User: What chemical problem does this site pose for a binder?

Model: The target is a carrier domain-containing protein from Streptomyces. Its site mixes greasy helical surfaces with acidic side chains and exposed backbone, so a binder has to cover nonpolar groups without stranding the polar ones beside them. All structures and binding effects here are model predictions, not experimental findings.

User: Here is the target: MSPGASEAYAAICTALTETFGFLESELRPGATFEELDIDSLALLEFALVMGAHLGVHSADTELRPGMTLGEAAEYVATLRSGAETAGTAARPERTPTG

And the starting minibinder: SILEQVRLIYEYMREFVKDDEDRERLEEVHEEIMEAFEEIQEQEDATDEDLLEVLEEFAEESPGNEAIQEFIKMLLSMVKFRIRRKKKRR

Co-folded model of the target and the binder:
Amino acid sequence: MSPGASEAYAAICTALTETFGFLESELRPGATFEELDIDSLALLEFALVMGAHLGVHSADTELRPGMTLGEAAEYVATLRSGAETAGTAARPERTPTG
Amino acid sequence: SILEQVRLIYEYMREFVKDDEDRERLEEVHEEIMEAFEEIQEQEDATDEDLLEVLEEFAEESPGNEAIQEFIKMLLSMVKFRIRRKKKRR
Repeated sequence: MSPGASEAYAAICTALTETFGFLESELRPGATFEELDIDSLALLEFALVMGAHLGVHSADTELRPGMTLGEAAEYVATLRSGAETAGTAARPERTPTG
Repeated sequence: SILEQVRLIYEYMREFVKDDEDRERLEEVHEEIMEAFEEIQEQEDATDEDLLEVLEEFAEESPGNEAIQEFIKMLLSMVKFRIRRKKKRR
């Protein structure tokens, strides 16, 4: 797991324990949201909370019940890396020059 | 807190509501739910099941409004999840 994903994983676990009351012993990178009884609707609600607290875009995130916490951590790390480059955020091939 | 979660869900749902009258009704229902939840939280013996009952009442009051029904469905899912977690800890 990359260093950025390790940080994201810790944040995800913190959000799960604080928001939904999970114990840290219930959480591991190989566990899926579905195994934790988090269905599609609960996962959306978690994404909204996590987005608000972590400063990433919420809603319409591509988290799925079949994803593992480790996979979610890698995805979130990608989102946070994009936010971190705010100083020269425009990329020529993806965003309009503006 | 649960009130912050309700607000976040409301802000998410309003993005899908395009009709101005439906958006206004959704905002009014959101505010009424916030007030009802605050009132319940002031009670010493309040439970998450009390929140569930309030949400079901609001759903019955707006049976033909899809935006309000979807908003309430998300809140019901959230409250039911909280109830399930508490039962597992016992």

Each step edits the current lead. How does binding shift, if at all, with L8→I?

Model: It is predicted to shift upward, making this the current lead. In binder helix 1, L8 rests against target V49 and A52. Isoleucine keeps both and adds L48, so its branching probably fits this nonpolar patch better.

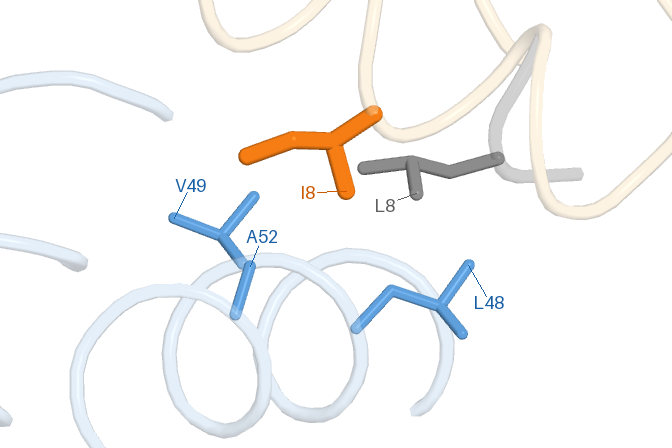
L8→I beside target L48, V49 and A52, with the old side chain gray, the new one orange and target residues blue. Dashes in these pictures mark polar contacts in a single prediction; the description keeps to bonds found in a majority of the models.

User: I'm worried R82→M might wreck binding. Should I be?

Model: Yes, binding is predicted to worsen, so the lead stays. R82, in binder helix 4, hydrogen-bonds to the backbone of target E18 and lies against T19 and F20. Methionine cannot donate that bond and only grazes T19, which likely explains the loss.

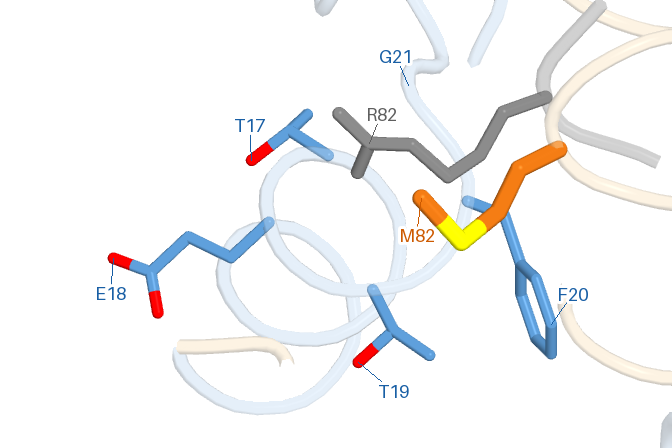
R82→M with target E18, T19 and F20.

User: Is M74→R likely to strengthen binding?

Model: No, it is predicted to weaken it greatly, and the edit is dropped. M74 in helix 4 nestles against target L41, L44 and E45. The arginine variant has no reliable bound arrangement. Despite the nearby acid, a charge between two leucines is probably costly.

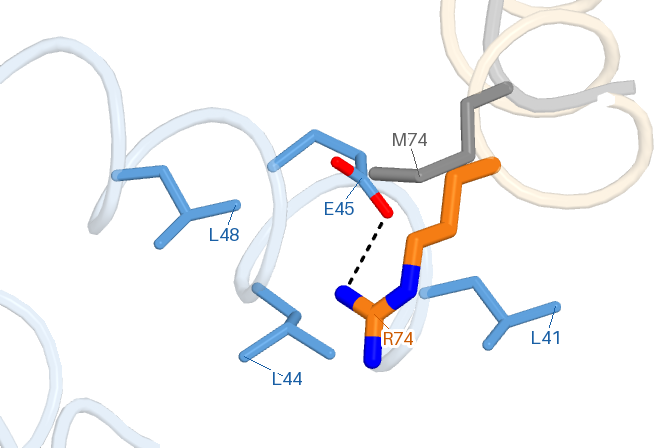
M74→R with target L41, L44, E45 and L48.

User: What does F81→I do to binding?

Model: Predicted binding shifts upward, and this becomes the current lead. F81 in helix 4 touches target F20, F22, D37, I38 and A42. Isoleucine retains only F20, while binder I9 picks up target E45. The contacts don't readily explain the gain.

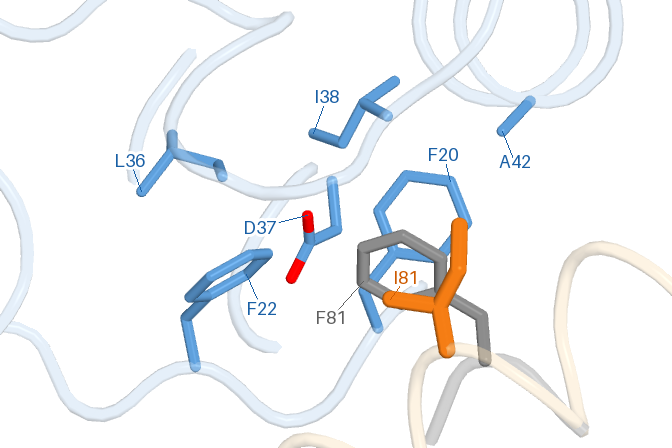
F81→I with target F20, F22, D37, I38 and A42.

User: Should I worry about I8→T/I9→L?

Model: Yes, binding is expected to worsen, so neither is kept. Of target L48, V49 and A52, the more polar threonine holds only L48. Its helix 1 neighbor, position 9, meets target E45 with either side chain. That points toward position 8, though the edits aren't separated.

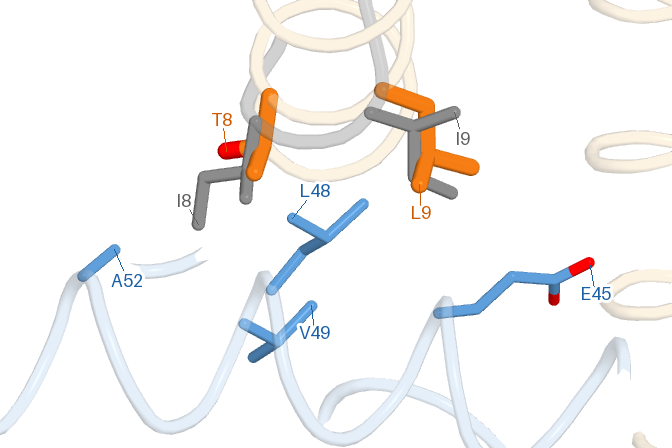
I8→T/I9→L with target E45, L48, V49 and A52.

User: Is R84→T/R89→N likely to help?

Model: No, it probably weakens binding, and the lead is unchanged. Near the end of helix 4, R84 hydrogen-bonds to target D37's backbone, whereas threonine finds no lasting partner. Replacing R89 gives up a bond to target G21's backbone and a salt bridge with E26, leaving just the L23 contact. Either loss could matter.

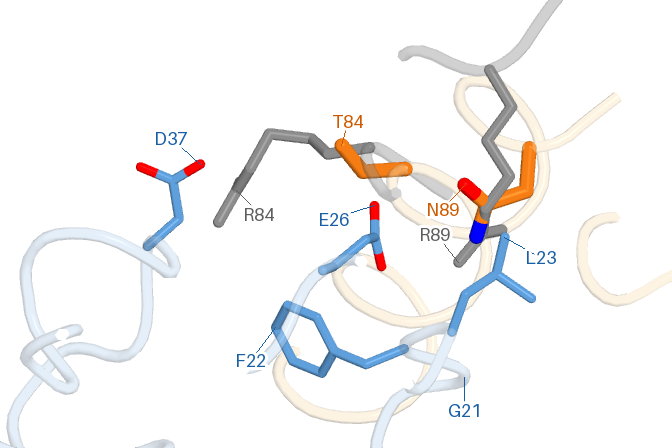
R84→T/R89→N with target G21, L23, E26 and D37.

User: Which way does binding move with I8→A?

Model: Downward in the predictions, so I8 stays. Isoleucine spans target L48, V49 and A52, while alanine merely brushes L48. As with threonine, the side chain seems too small to cover the patch.

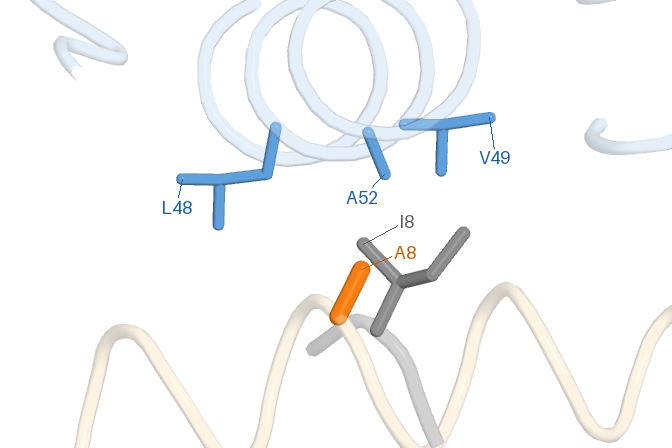
I8→A with target L48, V49 and A52.

User: Could Y12→K damage binding?

Model: Yes, binding is predicted to worsen, and Y12 is retained. This helix 1 tyrosine lies on target L44 and L48, and lysine keeps only L48. Binder I8 also loses target L48 and A52, and binder M74 trades L41 for L48. The ring may help seat both helices on this greasy surface.

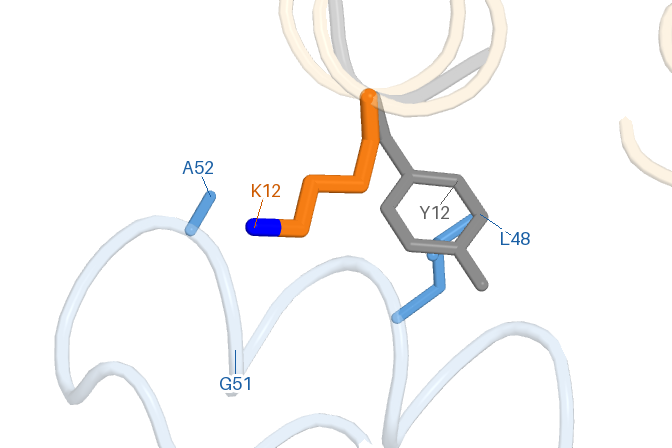
Y12→K with target L48, G51 and A52, the old binder laid onto the new pose.

User: Would I81→V/R84→N strengthen binding?

Model: No, it probably weakens it, so the pair is discarded. Valine still touches target F20, as isoleucine does, but asparagine lacks R84's bond to target D37's backbone. Binder R85 gains a salt bridge with D37, apparently without compensating. Both variants replacing R84 fare worse, although each carries another edit.

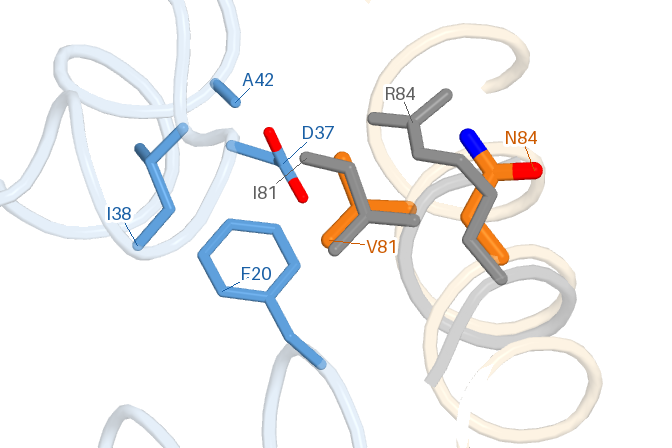
I81→V/R84→N with target F20, D37, I38 and A42.

User: How does binding shift with Q5→F?

Model: It is computed to shift upward, giving a new current lead. In helix 1, Q5 touches target E18, T19 and V49. Phenylalanine keeps T19 and V49 and exchanges E18 for E45, while binder I81 gains target F22. The ring plausibly buries more nonpolar surface than glutamine can.

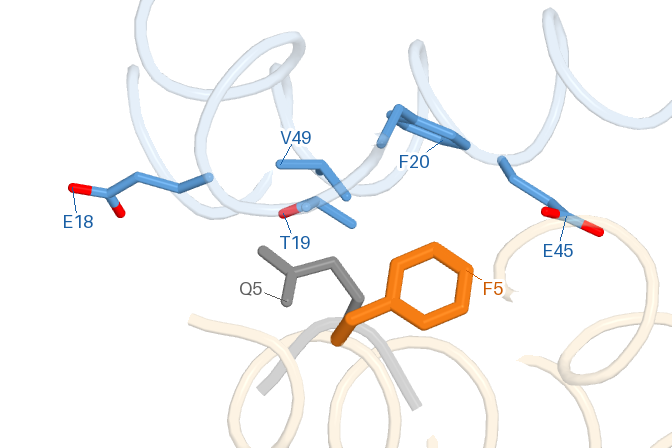
Q5→F with target E18, T19, E45 and V49.

User: I'm worried about I81→L. Should I be?

Model: No, it seems to leave predicted binding about the same, and the lead keeps I81. Both isomers touch target F20 and F22, suggesting that branching matters little against these rings.

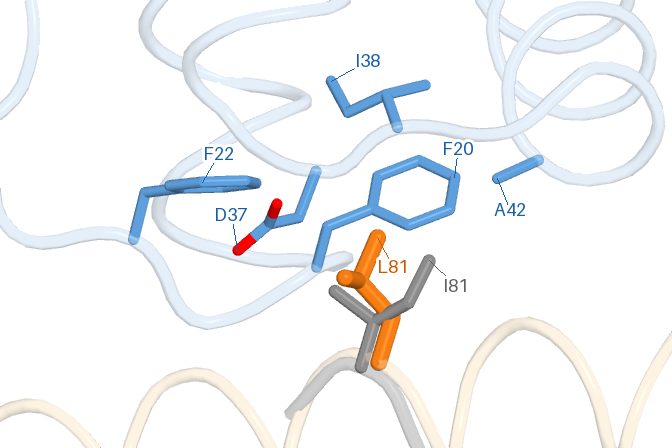
I81→L with target F20, F22, D37 and I38.

User: Is R82→Y likely to strengthen binding?

Model: No, predicted binding is far weaker, so R82 stays. In the current lead, arginine bonds to the backbone of both target E18 and T19. With tyrosine, no dependable complex emerges. A rigid ring presumably cannot reproduce arginine's flexible reach and multiple donors.

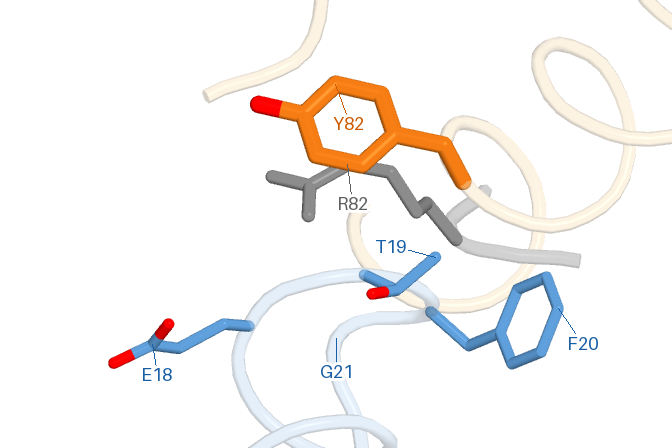
R82→Y with target E18, T19, F20 and G21.

User: Does M78→I shift binding?

Model: Not appreciably in the predictions, and it isn't carried forward. M78 in helix 4 rests on target T19 and F20. Isoleucine keeps both and adds E45, so either nonpolar side chain appears adequate.

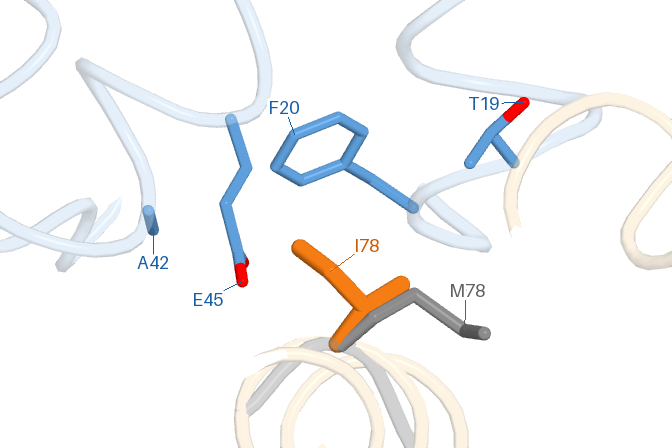
M78→I with target T19, F20 and E45.

User: Might R82→L hurt binding?

Model: Yes, it is predicted to, and the lead holds. Leucine touches target F20 but loses the T19 contact and the backbone bonds to E18 and T19. Methionine, tyrosine and leucine all fall short, suggesting that bulk cannot replace arginine's hydrogen bonding.

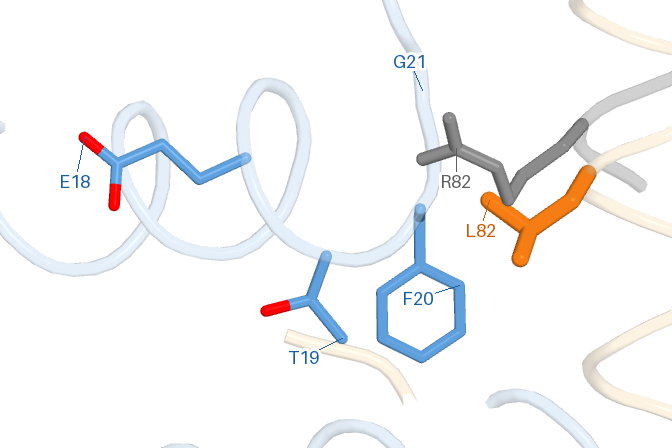
R82→L with target E18, T19 and F20.

User: Is I9→M/K73→M/R82→A/R85→K likely to improve binding?

Model: No, it is expected to weaken it greatly, and all are dropped. In the lead, binder I9 touches target E45, binder K73 touches L41, and binder R85 lies along G21 and F22 while pairing with E26. The variant has no trustworthy pose. Losing R82's backbone bonds is a reasonable suspect, but blame can't be assigned.

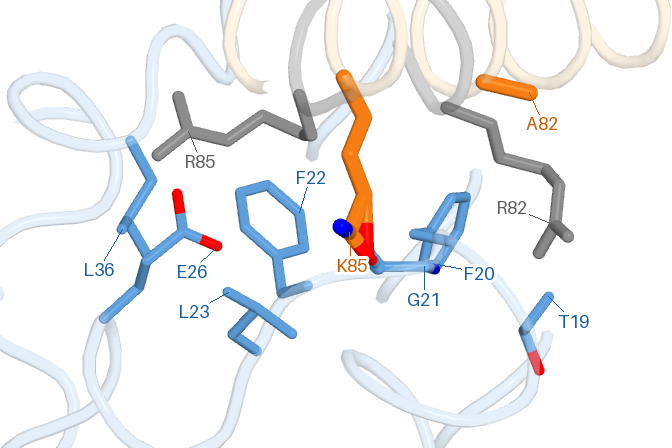
R82→A and R85→K with target T19, F20, G21, F22 and E26.

User: How does binding respond to I8→W/S77→Y/R85→Y/R89→Y?

Model: Predicted binding falls sharply, so the lead stands. Large rings replace binder I8 on the target's L48 patch, binder S77 beside L41, and both arginines that pair with target E26. No convincing bound structure results. Crowding and lost charge pairing are both plausible causes.

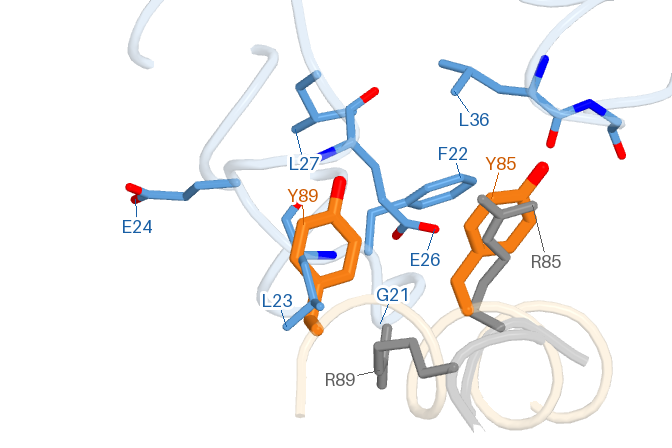
R85→Y and R89→Y with target G21, F22, L23 and E26, the variant laid onto the earlier design's pose.

User: Should I fear for binding with E4→D/E42→A/S77→H/I81→F?

Model: No, these edits should enhance it by the predictions, and they form the current lead. S77 touches only target L41, whereas histidine also meets A42 and hydrogen-bonds to D39 and E45, a good chemical match for those acids. The restored F81 adds target D37 and I38 to F20 and F22. Binder D4 bonds to target H53, where E4 has no steady partner. Binder position 42, in helix 2, makes no lasting contact either way. No single edit can take the credit, particularly as isoleucine beats phenylalanine at 81 in the earlier setting.

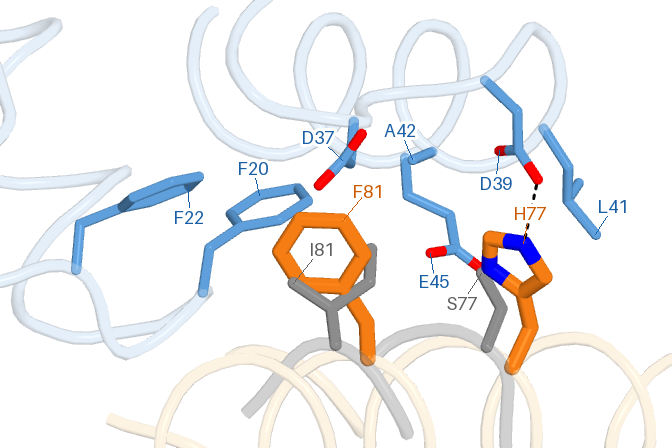
S77→H and I81→F with target F20, F22, D37, D39, L41, A42 and E45.

User: Is K73→F/R89→N likely to strengthen binding?

Model: Yes, likely, according to the predictions, and both are carried forward. K73 in helix 4 has no stable contact in the lead, while phenylalanine settles against the nonpolar target L41. N89 keeps target L23 but gives up arginine's bond to G21's backbone. The added packing may outweigh that loss. R89→N appears in both a worse pair and a better one, so its own effect is unresolved.

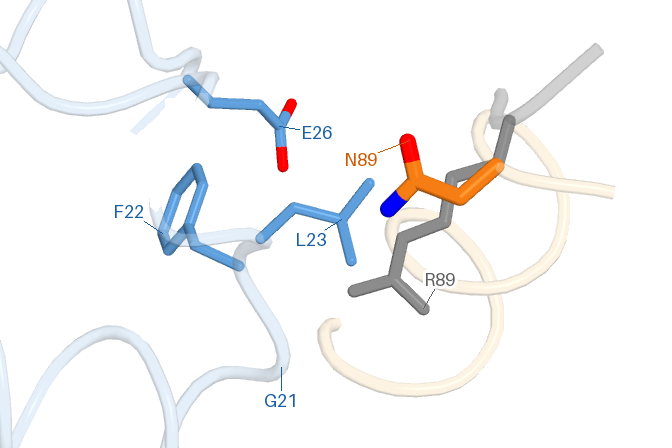
R89→N with target G21, F22, L23 and E26.

User: Which design is best overall?

Model: The one just reached, with a confidently modelled interface and far better predicted binding than the start. It carries E4→D/Q5→F/L8→I/E42→A/K73→F/S77→H/R89→N.

Its sequence is: SILDFVRIIYEYMREFVKDDEDRERLEEVHEEIMEAFEEIQAQEDATDEDLLEVLEEFAEESPGNEAIQEFIFMLLHMVKFRIRRKKKNR

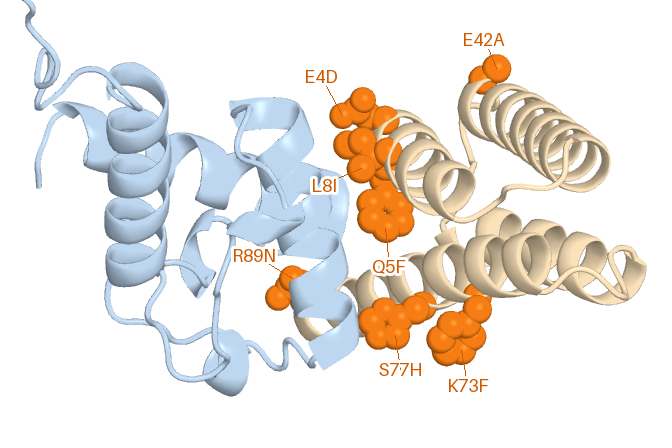
The final complex, with the target pale blue, the binder pale orange and side chains that differ from the start as orange spheres.

User: What does this target want from a binder?

Model: The predictions favor nonpolar coverage bordered by well-placed hydrogen-bond donors. On binder helix 1, that means phenylalanine at 5 against target T19, E45 and V49, isoleucine at 8 across L48, V49 and A52, and tyrosine at 12 on L48.

On binder helix 4, they favor methionine at 74 by target L41 and nonpolar side chains at 78 and 81 around F20. Methionine or isoleucine serves at 78, and the best choice at 81 may depend on its neighbors. Arginine at 82, bonding to the backbone of target E18 and T19, is the best-supported polar requirement. Evidence from combined edits only also supports binder F73 on target L41, H77 between D39 and E45, and arginines at 84 and 85 toward D37 and E26.

The predictions argue against shrinking binder position 8, putting positive charge at 12 or 74, replacing R82, or adding several large rings at once at the expense of salt bridges.